# Fitting a helical minibinder to a HEAT repeat surface

This site mixes leucine, methionine and tryptophan side chains with charged and amide groups, so a binder has to cover greasy surface without stranding polar atoms away from water. It belongs to a HEAT repeat domain-containing protein from a Betaproteobacteria bacterium. All structures and outcomes here were computed, with each design judged at its modelled interface and nothing measured.

Target sequence, possibly one domain of the protein: MESEETLRWPTNLDRPAIEQRIAQARAIAEKNGWQELVPLLSGLEGKPAAEIAKKVMAALDWLQTQPEQRQFALQLQMVALNLKNLKK

Starting minibinder, 72 residues: SPDDNVTPEEIEKSAEELVSRKVRLVDKPGSPKEDAKEMEAISRIHDSYSPRKRKAVNKVVLKKLREVIKNN

Predicted complex (target, then binder):
Amino acid sequence: MESEETLRWPTNLDRPAIEQRIAQARAIAEKNGWQELVPLLSGLEGKPAAEIAKKVMAALDWLQTQPEQRQFALQLQMVALNLKNLKK
Amino acid sequence: SPDDNVTPEEIEKSAEELVSRKVRLVDKPGSPKEDAKEMEAISRIHDSYSPRKRKAVNKVVLKKLREVIKNN
Repeated sequence: MESEETLRWPTNLDRPAIEQRIAQARAIAEKNGWQELVPLLSGLEGKPAAEIAKKVMAALDWLQTQPEQRQFALQLQMVALNLKNLKK
Repeated sequence: SPDDNVTPEEIEKSAEELVSRKVRLVDKPGSPKEDAKEMEAISRIHDSYSPRKRKAVNKVVLKKLREVIKNN
């Protein structure tokens, strides 16, 4: 069974839900040994949405240079799009 | 063959479709089940591209995502 949980993306995520998704992404990066992603996805709780989005997009840029991680990348893209709707 | 049509125009069109579907999913959600099916459909579109087309499309997708985020 595929990782369906990573594809079920509720909309209108509030900040705590977005931060939880980022923490989950960080844990996946740690498990997979993607050491370049861990600092990009760390220490983001409470940061301005624009700062968080920049870090997520940097993570996506790094993934573009790596063997394909399409589901993980899709999850991060959706996080970035949810961040655009936060008013902070 | 889809791989033979890796023109800038086809890449741009493909990237725009994917970004538009992702934006709509975030902005105009359905039920959780409908959203999961849409996410799966988006993933299958990504998977249908050759490695070369996927890389080119993804580069433009990231550019378009930055534009969407900046213009909000």

The binder's first helix lay against target M78 and L81, its second against W9, L74 and R70, and its third along M57 and L60. Each variant was made from the best design so far, called the baseline. Substituted positions always belong to the binder.

## The L81 patch and the charged rim

The first variant changed K to Y at position 22 and V to F at position 26. K22 had hydrogen-bonded to target Q77 and lain against L74 and M78, while V26 touched L81 and N82. Predicted affinity was far lower. No reliable pose emerged, so crowding by the aromatic rings was only a possible explanation.

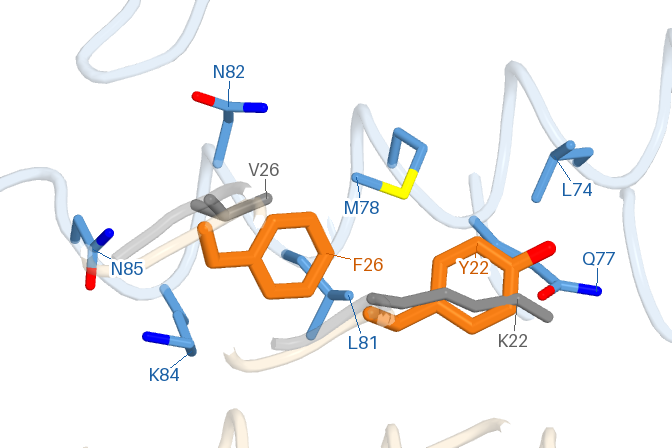
K to Y at 22 and V to F at 26, overlaid on the earlier pose near Q77 and L81, with old side chains gray, new ones orange and target residues blue. Each close-up shows one of several predicted models, with close polar atoms joined by dashes; the discussion ignores those that don't recur across predictions.

Next came D to M at position 35, which had grazed target W9 and T11, and R to L at position 54, which had formed a salt bridge with target E68 beside the like-charged R70. The pair was predicted to be harmless but no better. M35 rested on target T11, and L54 on P67 and R70. New packing may have offset the lost salt bridges, including binder D47's with R70.

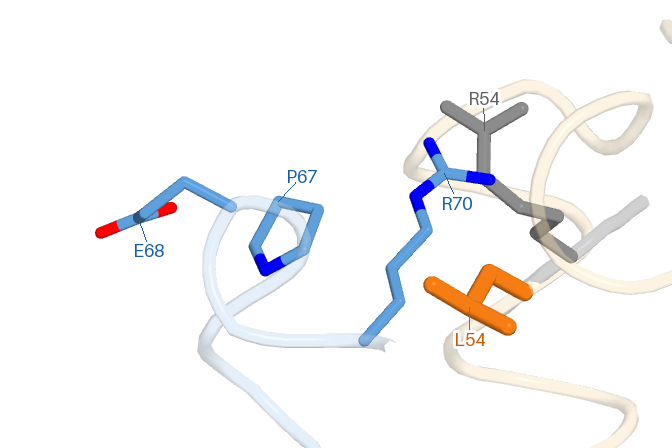
R to L at 54, beside target P67, E68 and R70.

Another variant combined I to K at position 42, previously just brushing target L74, with R to N at position 66, which had covered target M57 and paired with D61. The modelled interaction became much weaker. With no dependable pose, the cause stayed uncertain, though a lost salt bridge or a charge near nonpolar surface could each be costly.

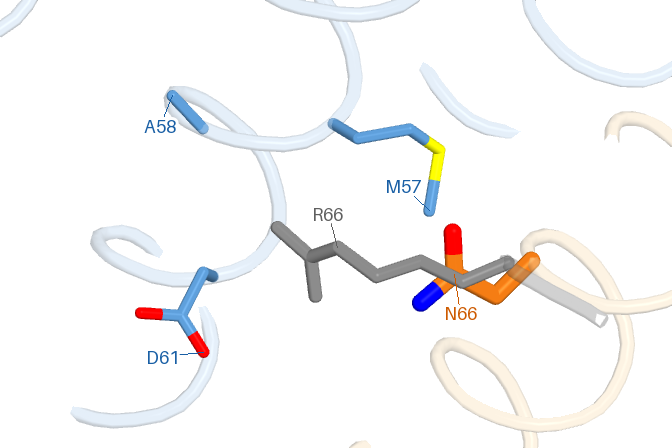
R to N at 66, beside target M57, A58 and D61.

V to L at position 26, on target L81 and N82, accompanied D to E at position 35, at the fringe of W9 and T11. Predicted affinity fell. L26 additionally reached T11 and E35 stayed peripheral, but binder V23, L25 and D27 lost their respective contacts with target L81, M78 and K84. The larger leucine may have propped the first helix away.

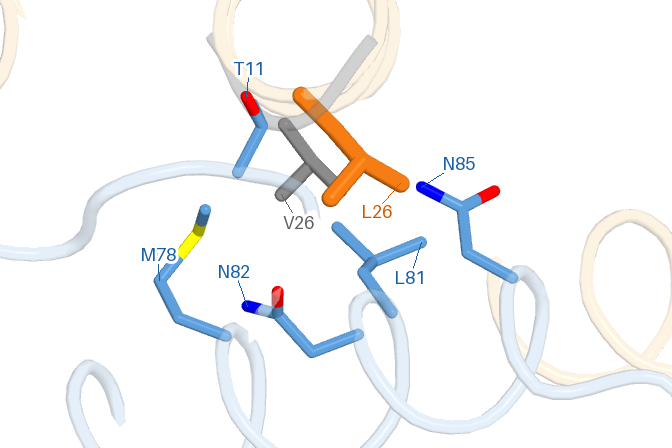
V to L at 26, among target T11, L81 and N82.

## Around W9, L74 and R70

M to Y at position 39 replaced a residue nestled against target W9, L74 and M78, while V to N at position 61 replaced one skimming Q77. The modelled interaction was about as strong as before. Y39 kept methionine's partners and N61 hydrogen-bonded to Q77, although binder R54's salt bridge disappeared. Position 39 apparently had room for a ring.

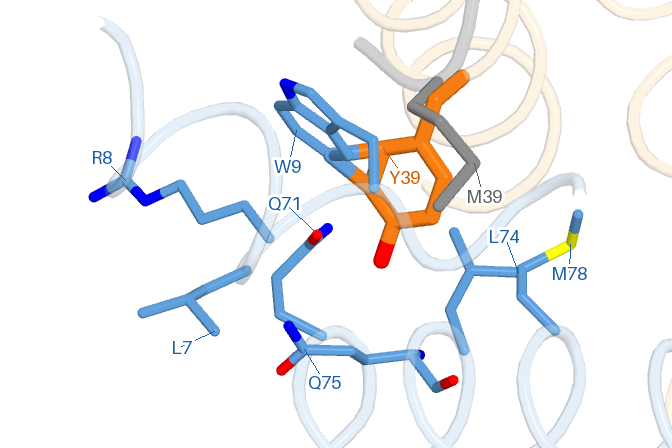
M to Y at 39, among target W9, L74 and M78.

The same methionine changed in M to V at position 39, alongside R to L at position 54, the partner of target E68. This combination was predicted to be harmful. V39 retained only target W9, and L54 only R70. Since L54 had been tolerated in another pairing, valine's short reach was the likelier cause.

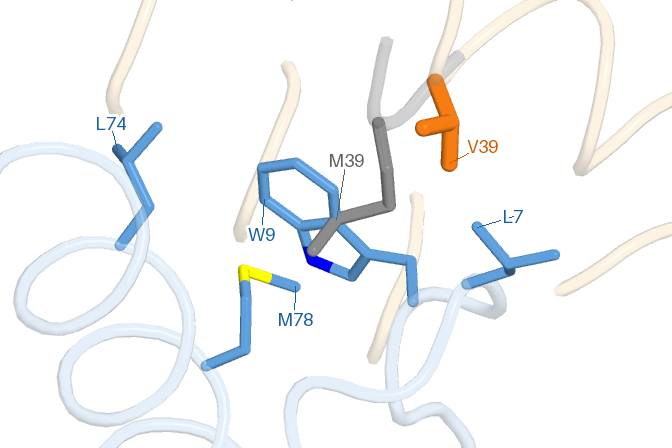
M to V at 39, facing target W9, L74 and M78.

Still on the starting design, K to H at position 28, a loop site without a lasting target contact, was paired with H to M at position 46, which had grazed target R70. Predicted affinity rose, and this became the baseline. H28 stayed free, whereas M46 settled against R70. Methionine can pack along an arginine's hydrocarbon stem, a plausible source of the gain, although neither substitution was tested alone.

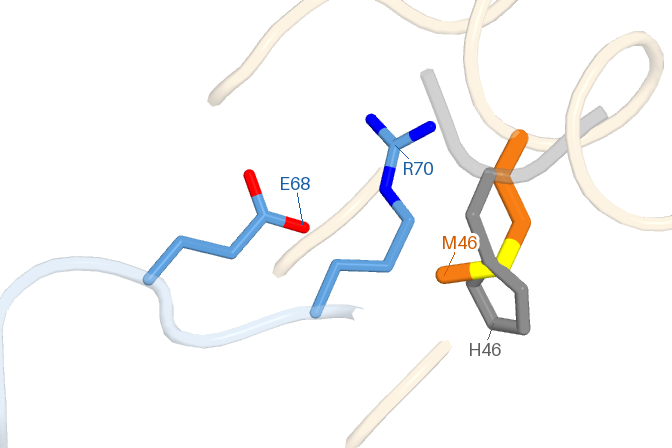
H to M at 46, near target E68 and R70.

K to E at position 33, which had no persistent partner, came with D to N at position 35, lightly touching target W9. Predicted affinity hardly moved. Neither new side chain held on to the target, suggesting that these charges mattered little.

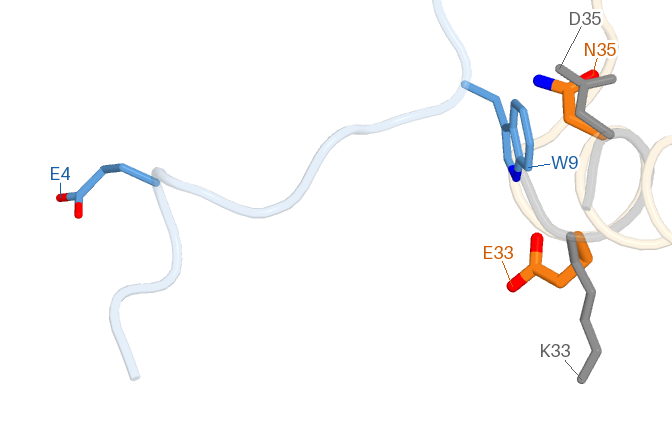
K to E at 33 and D to N at 35, with target E4 and W9.

## The nonpolar surfaces at M57, W9 and M78

The next substitutions were M to L at position 39, then touching target W9 and L74, and L to K at position 62, on target M57 and L60. The modelled interaction weakened sharply. L39 lost L74, and K62 gave up M57 while forming a salt bridge with D61. Binder M46 also left R70, and binder L65 left M57. The new ion pair apparently could not repay so much lost packing.

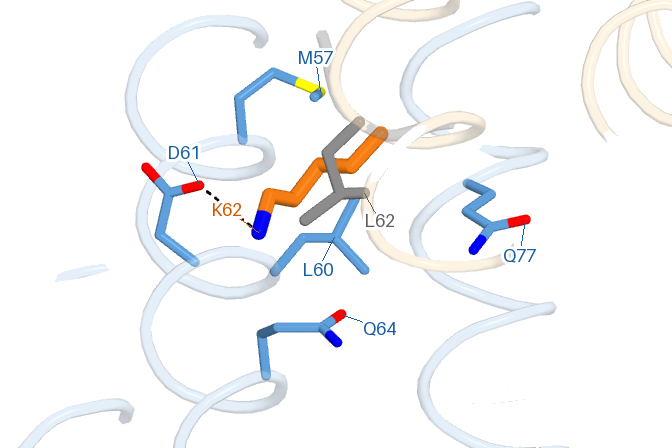
L to K at 62, beside target M57, L60 and D61.

D to F at position 35 and S to Y at position 43 replaced residues in marginal contact, the former with target W9 and the latter with R70 and Q71. They were predicted to be harmless, and the baseline stayed. F35 lay against target W9 and T11, and Y43 against W9 and L74. The contacts did not explain why this extra packing earned nothing.

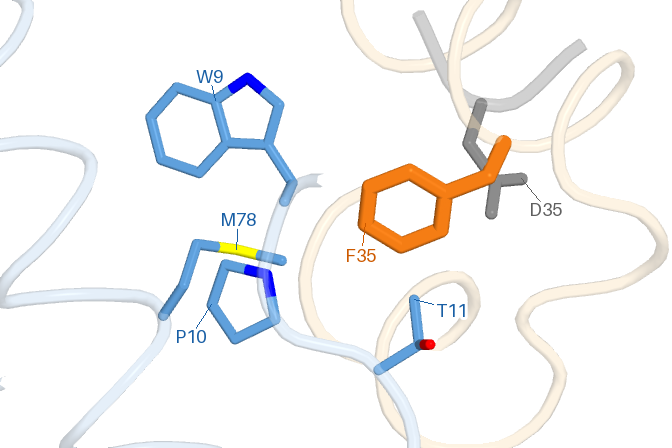
D to F at 35, near target W9, P10 and T11.

In the first helix, V to Q at position 23 and L to F at position 25 altered residues resting on target L81 and M78, respectively. Predicted affinity was lower. F25 kept M78 and added W9 and T11, but Q23 only skimmed L81 and K84. Losing nonpolar cover on L81 may have been responsible, though the ring's bulk could have contributed.

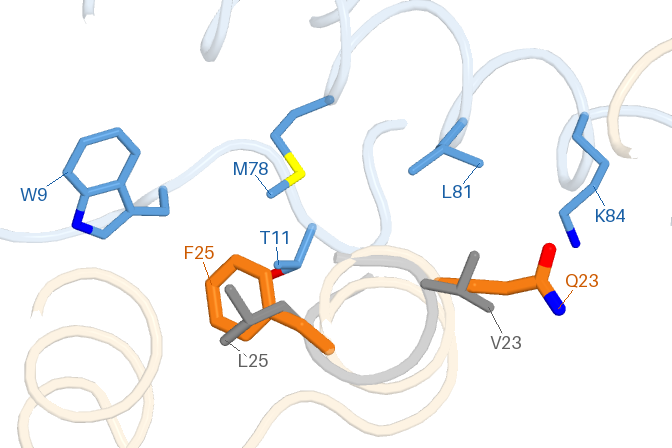
V to Q at 23 and L to F at 25, with target W9, M78 and L81.

V to T at position 26, then against target M78, L81 and N82, was combined with D to S at position 27, which had paired with K84 and hydrogen-bonded to N85. The modelled interaction got weaker. T26 made hydrogen bonds to target W9 and N85, but S27 lacked the salt bridge, and neighbouring binder residues lost packing on M78 and L81. The new hydrogen bonds seemed a poor exchange.

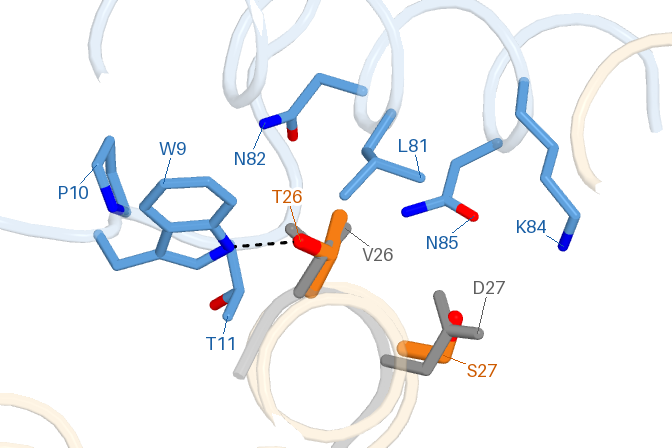
V to T at 26 and D to S at 27, near target L81, K84 and N85.

## Around Q77, and the binder's outlying positions

P to L at position 2, a loop residue without a steady partner, accompanied L to I at position 65, which touched target M57, Q77 and L81. The pair was predicted to be helpful and was carried forward. L2 remained unengaged and I65 kept the same partners, while binder S43 gained hydrogen bonds to target R70 and binder V68 reached L81. Isoleucine's different branching may have adjusted how the helices sat, but its effect was not isolated.

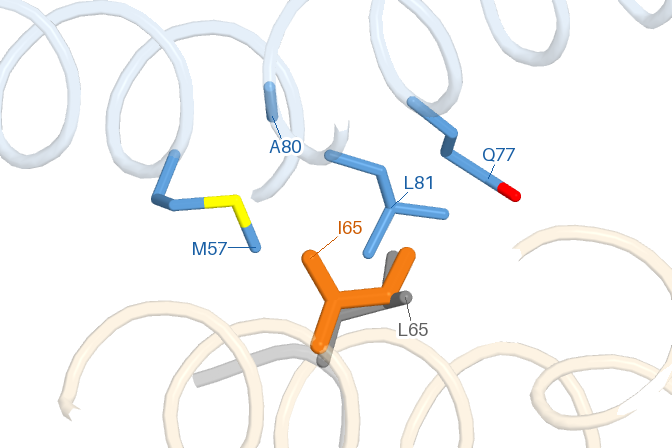
L to I at 65, among target M57, Q77, A80 and L81.

V to M at position 6 and E to D at position 12 changed residues with no sustained target contact. Predicted affinity was higher, and both joined the baseline. Neither new residue engaged the target, so the contacts left this gain unexplained.

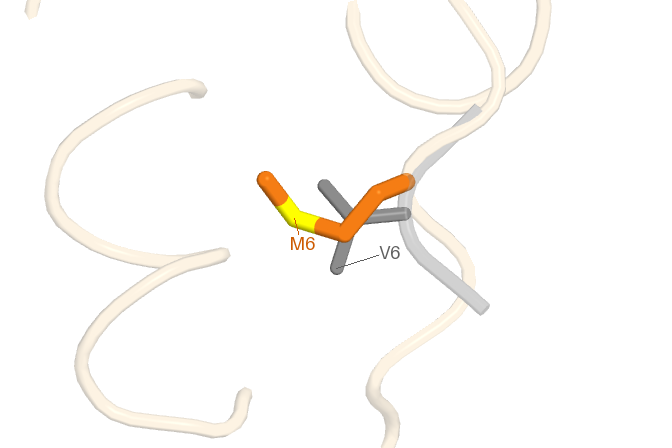
V to M at 6, with no target residue close enough to draw.

In the third helix, V to A at position 61, which had brushed target Q77, came with L to F at position 62, on M57, L60 and Q77. Together they were predicted to be harmful. A61 lost its light contact, while F62 kept leucine's partners and added Q64. No major contact loss explained this; perhaps the ring fitted less comfortably.

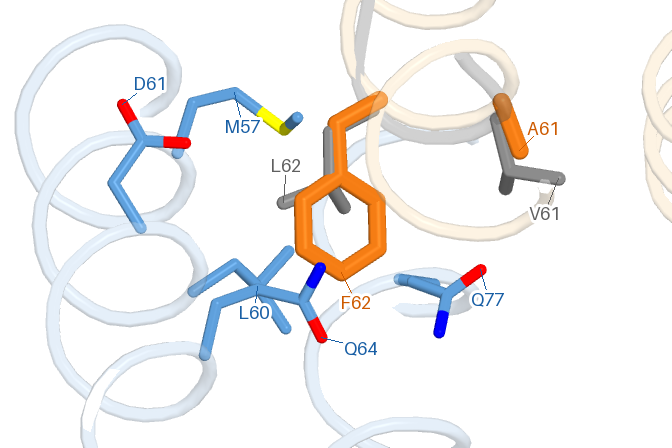
V to A at 61 and L to F at 62, near target M57, L60 and Q77.

K to N at position 22 and R to D at position 66 replaced a lysine touching target Q77 and M78 and an arginine touching M57 and D61. Predicted affinity dropped steeply. N22 touched target L81 instead, and D66 only grazed M57. The shorter side chains lost the Q77 hydrogen bond and the D61 salt bridge, and aspartate may also have repelled D61.

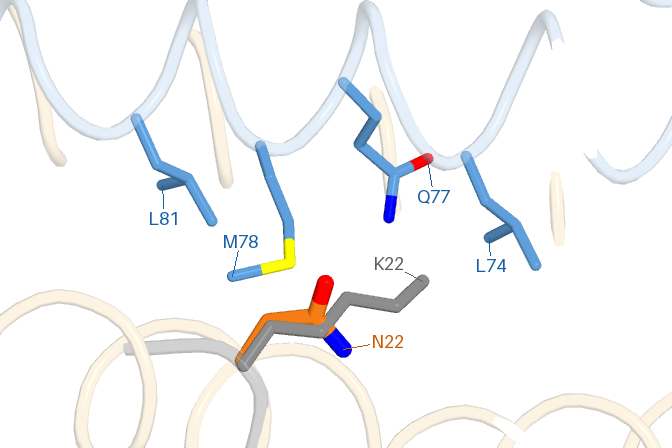
K to N at 22, beside target Q77, M78 and L81.

## The interface as a whole

The best design carried P to L at position 2, V to M at 6, E to D at 12, K to H at 28, H to M at 46 and L to I at 65. Its interface was confidently modelled, and its predicted affinity was far above the start's.

Final sequence: SLDDNMTPEEIDKSAEELVSRKVRLVDHPGSPKEDAKEMEAISRIMDSYSPRKRKAVNKVVLKKIREVIKNN

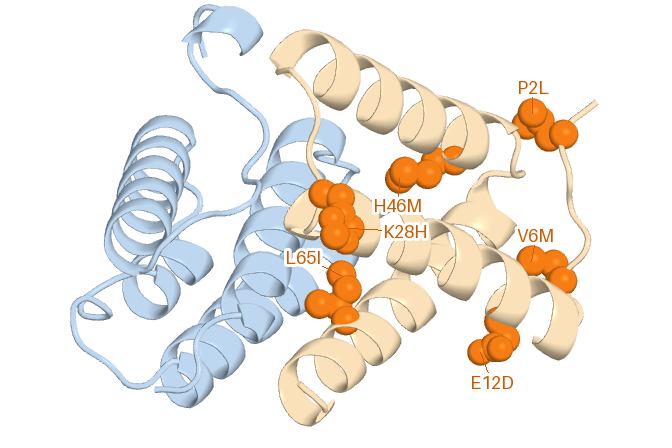
The final complex, with the target pale blue, the binder pale orange and side chains that differ from the start as orange spheres.

Because substitutions came in pairs, preferences at single positions remain inferences. The predictions favored compact nonpolar side chains on target L81 and M57: valine at binder positions 23 and 26, leucine at 62 and isoleucine at 65. They also favored methionine at 46 against target R70, and a residue at 39 long enough to span target W9 and L74, such as methionine or tyrosine. Around this packing, they favored keeping binder K22 on target Q77, D27 on K84 and R66 on D61.

The predictions argued against enlarging positions 26 or 62, making the nonpolar contacts polar, shortening 39, or removing the long basic side chains at 22 and 66. Position 35 tolerated varied chemistry, but added contacts there brought no predicted gain.